Nanobody substitutions against a Salinivirga cyanobacteriivorans protein

The target was the secretion system C-terminal sorting domain-containing protein from Salinivirga cyanobacteriivorans, or possibly one domain of it.

Target sequence: MKGKIAVNPATSVPSEPTFDFTIYPNPAPRGYVTVAVPHTDGQNKVLKLYNALGQIMRTETFSSEAITVNTGLSAGAYFITVRSGEFMRSRKLEIFR

Starting nanobody: QVQLQESGGGLVQAGGSLRLSCAVSGSFAMIMLTDWYRQAPGKQRELVASLEIDGDTNYADSVKGRFTITRDNAKNTVYLQMNSLKPEDTAVYYCHATILVSLSTLEFYRYWGQGTQVTVSS

A model of the two together, with the target as the first chain:
């Protein structure tokens, strides 16, 4: 929720969406990561994993509240987006050996 | 240090068109996600459109086929083309971005614009 309000709008600044997810372990010592999206069981979700250059490395679709991904990726910096319907969030992921 | 500046709002007749712009300025590494949200008085904020760095888009059902989100990477500017506007599209539209500010620390921050009013008269 960092940002600059340049003009005072008629309504309050929108609060952040309630949609969130967690990644563990992070940093990830073996490239296996679990992504948990609480309160979303049965909802179709799309996970995308990107490298630090913004290139897509993996796409997964799931409906459970959590998914474990064997990323197969080398050590480095990455980020994950998760979309559920109209909601989306991103989080950083670090993989090390 | 990152700023989002919306423009392009205004008053338009039903059936008309507007193009909103969101220029991203300041010190950052990459724009990872860009969204447009809208909020009418007394209503909850809703996601309107999203654009991921890989070009993937998502739209609210109420705007599909009428609104298009695009990006000009050279200008660090995202656009929302709004066609076939209806009175129910009247709202303050906010630009929102998830930005990687540093490659060395992998810090992501979310930024909001100030909002731009769109008013669609019948």
């Amino acid at each position: 929720m960092k940002g600059k309000i340049a003009v005072n709008p008629a309504t309050s600044v929108p609060s952040e969406p309630t949609f969130d997810f967690t990644i563990y372990p992070n940093p990830a010592p073996r490239g296996y990561v679990t992504v948990a999206v609480p309160h979303t069981d049965g909802q179709n979700k799309v996970l995308k994993l990107y490298n630090a250059l913004g290139q897509i490395m993996r796409t997964e679709t799931f409906s459970s509240e959590a998914i474990t991904v064997n990323t197969g990726l080398s050590a480095g910096a990455y980020f994950i987006t998760v979309r559920s319907g109209e909601f989306m969030r991103s989080r950083k992921l670090e993989i090390f050996r | 240090q990152v700023q989002l500046q919306e423009s392009g709002g205004g008053l338009v007749q039903a059936g008309g068109s507007l193009r909103l712009s969101c220029a991203v300025s300041g010190s950052f590494a990459m724009i990872m996600l860009t969204d447009w949200y809208r909020q009418a008085p007394g209503k909850q904020r809703e996601l309107v459109a999203s654009l991921e760095i890989d070009g993937d888009t998502n739209y609210a059902d109420s705007v599909k086929g009428r609104f298009t989100i695009t990006r000009d990477n050279a200008k660090n500017t995202v656009y929302l083309q709004m066609n076939s506007l209806k009175p129910e599209d009247t709202a303050v539209y906010y630009c929102h971005a998830t930005i990687l500010v540093s490659l060395s620390t992998l810090e992501f921050y979310r930024y909001w614009g100030q909002g731009t009013q769109v008013t669609v008269s019948s």

All structures and effects here came from a model's prediction and assessment of the interface, not from measurement.

Round 1 tried Arg110Tyr in the nanobody's CDR3 (numbering is sequential along each chain). The starting design had no reliable placement on the target, so Arg110 had no assignable contacts. The ranking hardly moved. The variant could not be placed either, and the starting design remained the parent, meaning the best design so far.

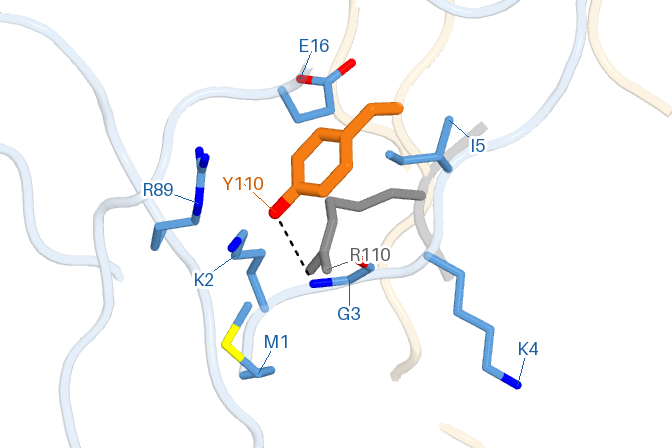
Arg110Tyr, with the old side chain gray, the new one orange and target residues, including Lys4, Ile5 and Arg89, blue. Here and below, any dashes link polar atoms that lie close in one sampled model; some don't hold up in repeat predictions, and the text doesn't count them.

Round 2 made Met30Arg in CDR1, where the methionine likewise had no assignable partners. The modelled interface improved greatly, and this became the parent. Arg30 hydrogen bonded to the backbone of target Ala52 and lay against target Leu53. Arginine offers hydrogen bond donors at the end of a long aliphatic stem, a combination that may have anchored the nanobody on this loop.

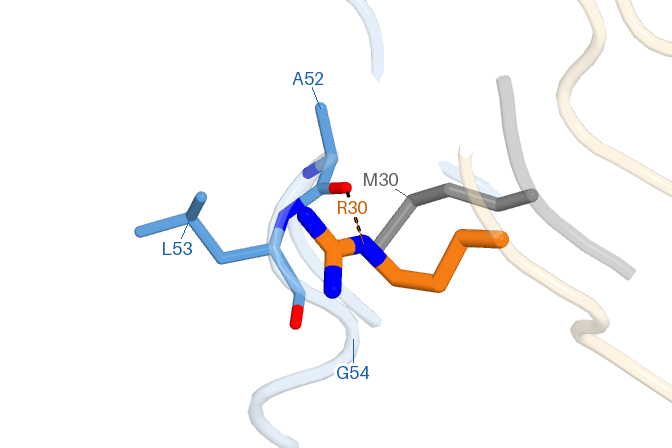
Met30Arg beside target Ala52, Leu53 and Gly54.

Round 3 tested Tyr111Arg, at a CDR3 tyrosine with no consistent target contact. It ranked far worse, even though Arg111 hydrogen bonded to the backbone of target Ala6. The contacts did not explain the loss; perhaps the tyrosine supported the nanobody's own loop.

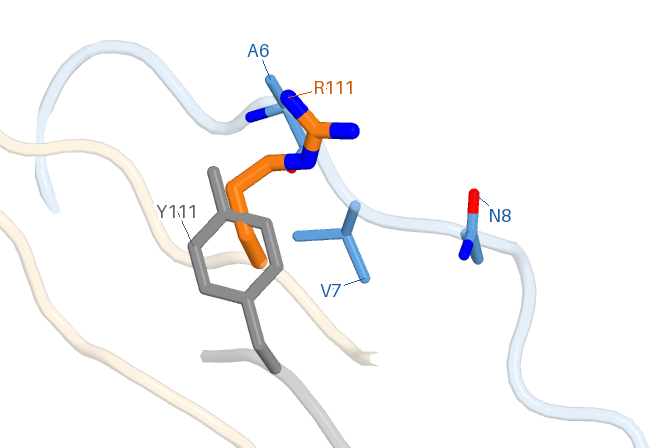
Tyr111Arg with target Ala6, Val7 and Asn8.

In round 4, Leu100Gly removed a CDR3 side chain that rested on target Ala52. The predicted loss was large. Gly100 made no lasting contact, and although new contacts appeared elsewhere, nanobody Leu33, Leu47 and Glu52 lost their packing on target Phe79, Phe87 and Thr81, respectively. Less hydrophobic bulk and a more flexible loop probably loosened the wider interface.

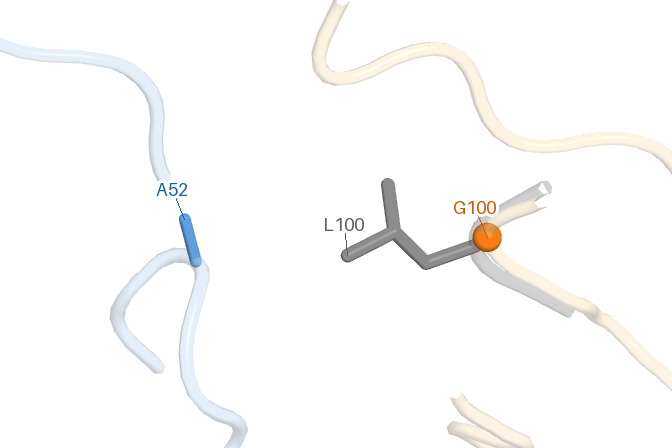
Leu100Gly and target Ala52.

Round 5 combined Arg30Asp, Met32Ile, Asp54Gln and Thr98Ile. In the parent, Arg30 held the target's Ala52 loop, Met32 touched target Tyr50 and Phe79, Asp54 bonded to target Lys48 and Tyr50, and Thr98 met target Phe79. By the model, this variant was far less likely to bind, and it had no dependable pose. Losing the polar bonds of Arg30 and Asp54 was a plausible cause, but no substitution could be singled out.

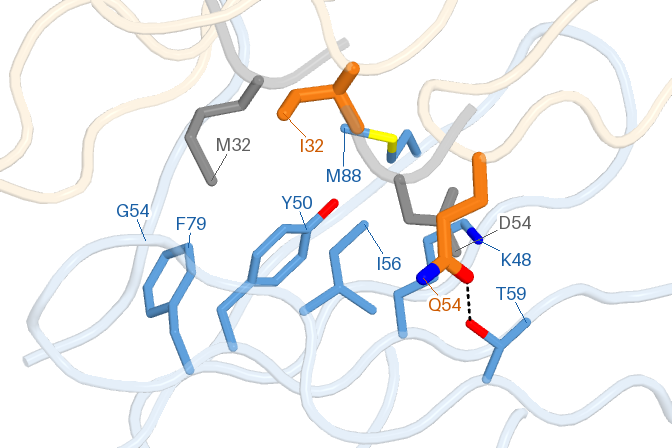
Met32Ile and Asp54Gln near target Lys48, Tyr50 and Phe79.

Round 6 made Arg30Gly alone, removing the side chain that engaged target Ala52 and Leu53. The modelled interface deteriorated sharply, leaving no convincing placement. Since neither glycine nor the long, nonpolar methionine gave a settled pose, arginine's polar tip probably mattered as well as its reach.

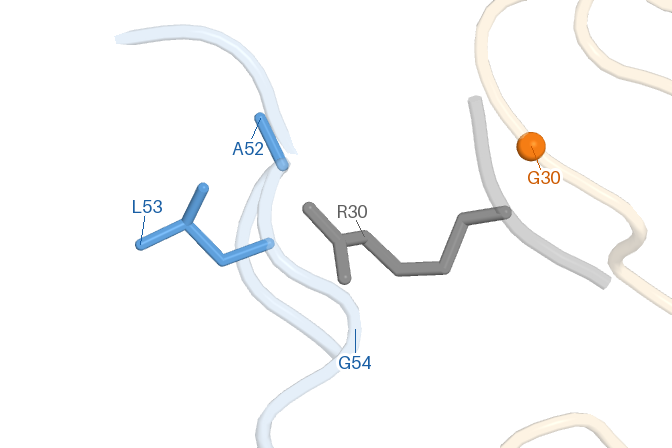
Arg30Gly beside target Ala52, Leu53 and Gly54.

Round 7 turned to CDR2 with Asp54Gly. The aspartate formed a salt bridge with target Lys48 and both hydrogen bonded to and packed against target Tyr50. The variant was predicted to bind much more weakly. Gly54 only grazed that tyrosine, and the nanobody also lost the Glu52 hydrogen bond to target Thr81 and the Asp56 salt bridge to target Arg83. A new bond from Thr98 to target Ser90 did not compensate, suggesting that Asp54 helped position the whole of CDR2.

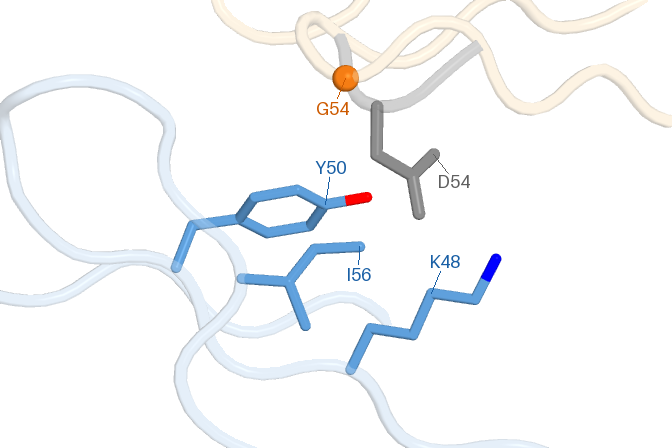
Asp54Gly with target Lys48, Tyr50 and Ile56.

Round 8 tried Phe108Met in CDR3, where the ring sat against target Phe79 and Lys92. A large predicted loss followed. Methionine kept both partners and added target Arg91, but the nanobody shifted, losing the same Leu33, Leu47 and Glu52 packing as in round 4. A rigid ring may have set the docking angle in a way a flexible chain could not.

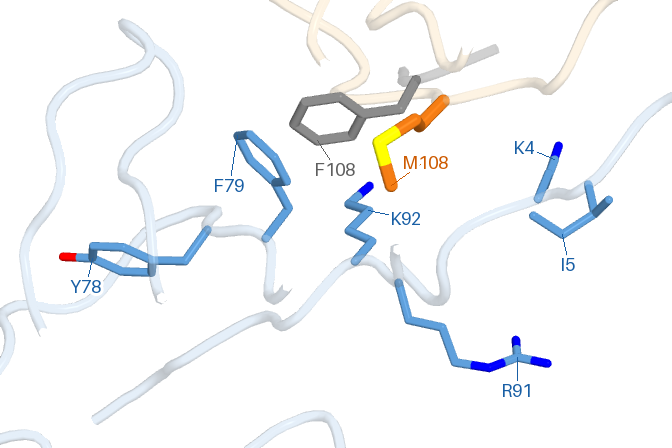
Phe108Met among target Phe79, Arg91 and Lys92.

Round 9 tried Met32Phe in CDR1, where the methionine lay against target Tyr50 and Phe79. This ranked better and was carried forward with Arg30. Phe32 kept both aromatic partners and also reached target Asn51, Ala52 and Gly54, so the broader ring probably covered this patch more fully. A close approach of like charges, nanobody Glu46 and target Glu86, also disappeared.

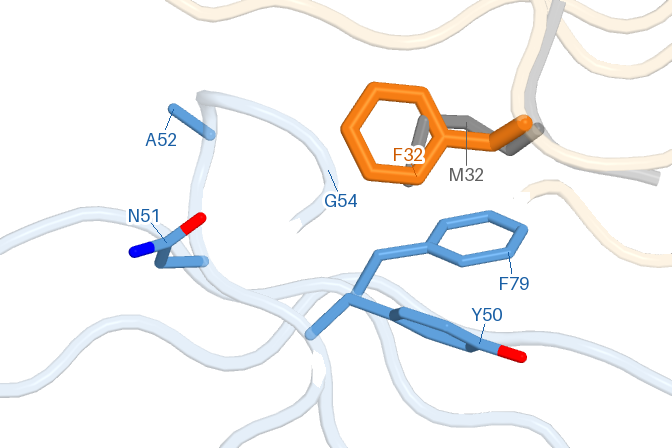
Met32Phe with target Tyr50, Asn51, Ala52, Gly54 and Phe79.

Round 10 brought together Phe32Met, Leu33Ser, Leu103Ile and Tyr109Gly. Phe32 covered the patch just described and Leu33 touched target Phe79 and Met88, while Leu103 only brushed target Ala52 and Tyr109 skimmed target Ile5 to Val7. The design ranked far worse and could not be placed reliably. Met32 had supported a pose before, so that reversion alone seemed an insufficient cause; a small polar serine facing hydrophobic residues may have contributed.

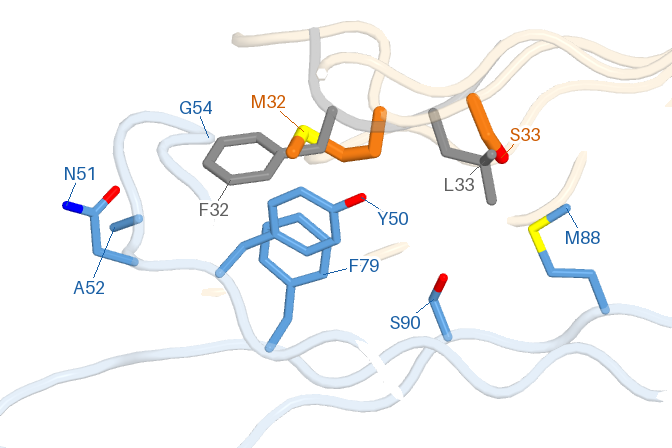
Phe32Met and Leu33Ser near target Tyr50, Phe79 and Met88.

Round 11 comprised Ile53Asp, Asp54Thr, Asn58Glu and Tyr109Met. Ile53 rested on target Tyr50 and Gly54, Asp54 paired with target Lys48 and Tyr50, Asn58 engaged target Arg83 and the Gly85 backbone, and Tyr109 lightly touched the target's N-terminal stretch. Predicted binding weakened greatly, with no clear pose remaining. Disturbing three CDR2 contact residues at once was a likely reason, though their shares were unknown.

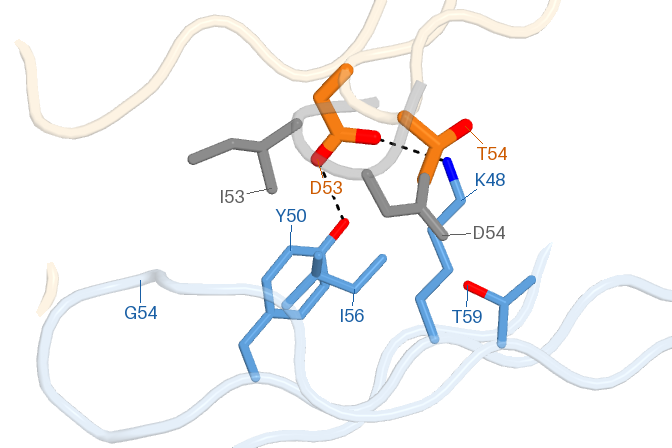
Asp54Thr and Ile53Asp near target Lys48, Tyr50 and Gly54.

Round 12 made Thr98His, at a CDR3 threonine that touched target Phe79. The modelled interface deteriorated. His98 packed against target Arg89 and Ser90 and hydrogen bonded to the latter's backbone, but the nanobody moved, taking Leu33 off target Phe79 and Leu47 off target Phe87. In this parent, fitting the larger side chain apparently cost useful hydrophobic contacts.

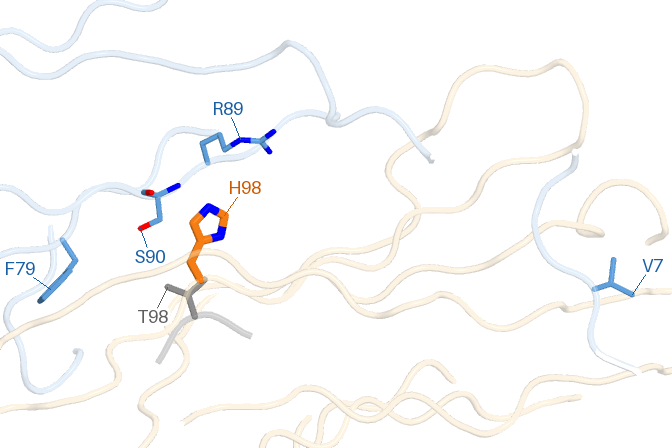
Thr98His with target Phe79, Arg89 and Ser90.

Round 13 combined Arg30Leu, Leu33Tyr, Asn58Ser and Tyr59Thr. Arg30 bonded to the backbone of target Ala52 and Leu53, Leu33 met target Phe79 and Met88, Asn58 met target Arg83 and Gly85, and Tyr59 had no regular partner. The result was a large predicted loss and no trustworthy pose. Leucine cannot make arginine's side-chain hydrogen bonds, which fitted the earlier results at position 30, but the other substitutions may also have hurt.

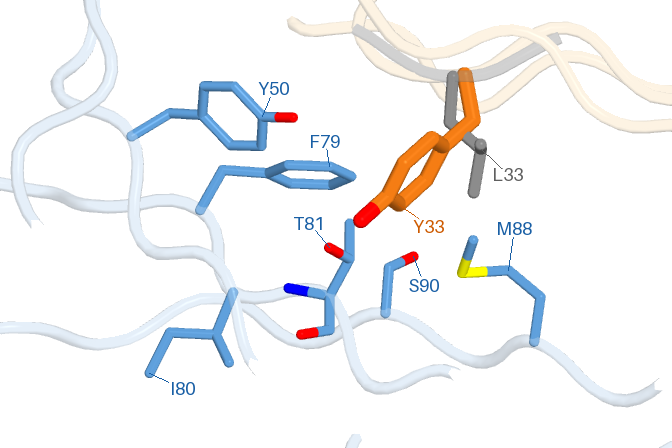
Leu33Tyr, overlaid on the parent's pose, near target Tyr50, Phe79, Thr81 and Met88.

Round 14 tested Arg110Phe, where the arginine now leaned on target Ile5. The model rated it much less likely to bind. Phe110 scarcely reached target Ser90, the pose changed, and nanobody Asp56 stopped packing against target Lys48. The ring seemed to find no useful partner, though that hardly accounted for the size of the loss.

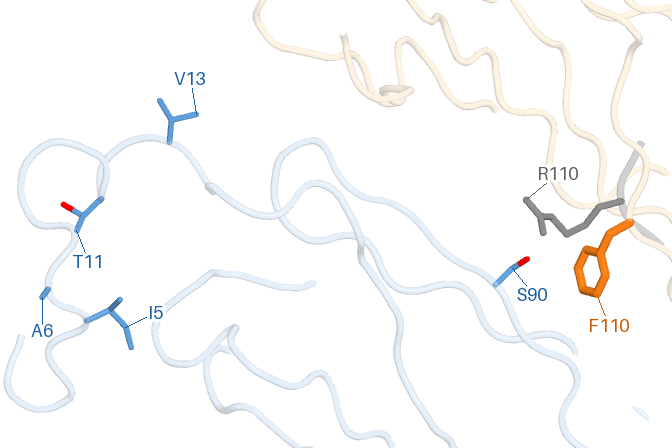
Arg110Phe with target Ile5, Ala6 and Ser90.

In round 15, Phe108Asn replaced the ring lying against target Phe79 and Lys92. It ranked far worse, and the model found no secure placement. With both a polar residue and a flexible hydrophobic one faring badly, this position appeared to need aromatic bulk.

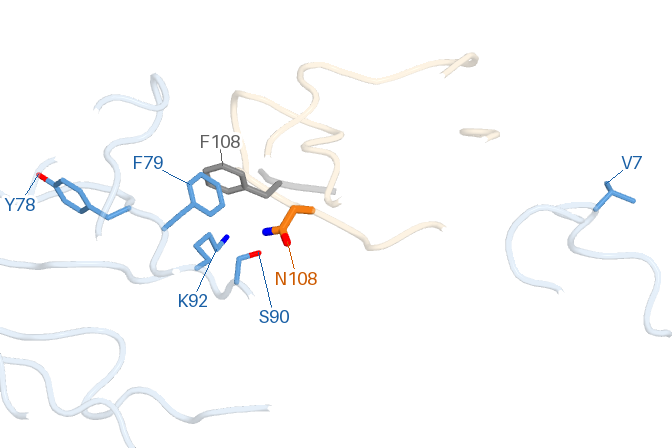
Phe108Asn near target Tyr78, Phe79 and Lys92.

Round 16 tried Thr105Tyr, at a CDR3 residue in marginal contact with target Lys92. The variant was predicted to bind more weakly. Tyrosine's contact was just as marginal, while nanobody Arg30 lost its bond to target Leu53 and Leu47 left target Met88. The extra bulk seemed to buy nothing locally, but the cause of the loss was unclear.

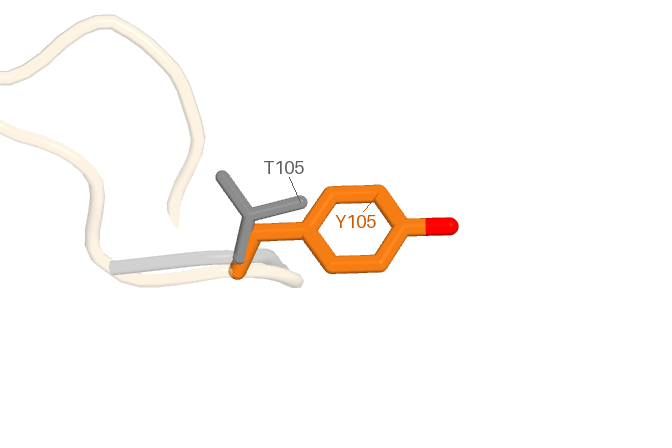
Thr105Tyr, with no target residue near enough to draw.

Round 17 combined Thr98His, Leu106Glu, Tyr109Asn and Arg110Glu, all in CDR3. Thr98 touched target Phe79, while Leu106 rested on target Ala77 and made a backbone hydrogen bond to target Lys92. Tyr109 skimmed target Ile5 to Val7, and Arg110 lay on that same Ile5. The modelled interface improved, and all four were kept.

In a shifted pose, His98 packed against target Phe79 and Ser90 and hydrogen bonded to the serine. Glu106 retained leucine's contacts and added a hydrogen bond to the target's Ala77 backbone, while Asn109 and Glu110 had no persistent partners. The contacts lost in round 16 were lost here too, so they were probably dispensable. Because Thr98His alone had ranked worse, its companions may have let it sit differently, but none could be credited individually.

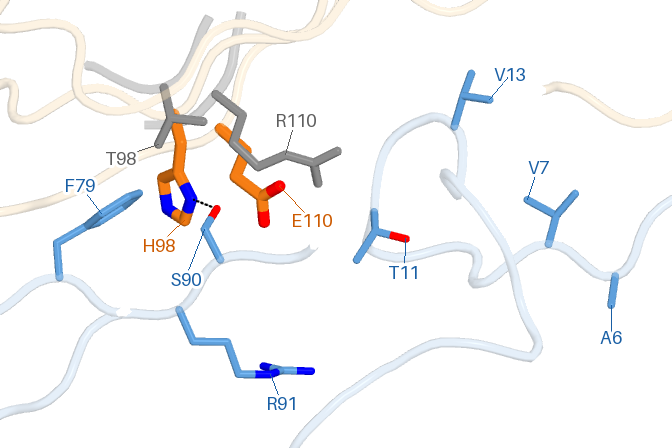
Arg110Glu and Thr98His near target Phe79, Ser90 and Arg91.

The round 17 design was the best overall and ranked far better than the start. It carried Met30Arg, Met32Phe, Thr98His, Leu106Glu, Tyr109Asn and Arg110Glu.

Final nanobody: QVQLQESGGGLVQAGGSLRLSCAVSGSFARIFLTDWYRQAPGKQRELVASLEIDGDTNYADSVKGRFTITRDNAKNTVYLQMNSLKPEDTAVYYCHAHILVSLSTEEFNEYWGQGTQVTVSS

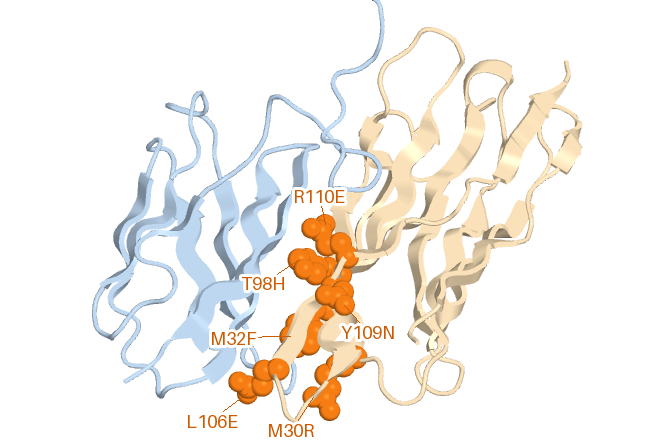
The whole final complex, with the target pale blue, the nanobody pale orange and side chains that differ from the start as orange spheres.

The predictions favored a binder that covered target Tyr50 and Phe79 with aromatic and hydrophobic side chains: phenylalanine at nanobody positions 32 and 108, supported by Leu33 and Ile53, with Leu100 on target Ala52 and framework Leu47 on target Phe87. Around that core they favored polar anchors, chiefly Arg30 on the target's Ala52 backbone and Asp54 facing target Lys48 and Tyr50, flanked by the acidic Glu52 and Asp56. His98 was favored only alongside Glu106, Asn109 and Glu110.

By the model, the things to avoid were glycine at nanobody positions 30, 54 or 100, giving up the ring at 108, and the peripheral substitutions Thr105Tyr, Arg110Phe and Tyr111Arg. New local contacts did not make up for changes that pulled the nanobody's Leu33 and Leu47 off target Phe79 and Phe87.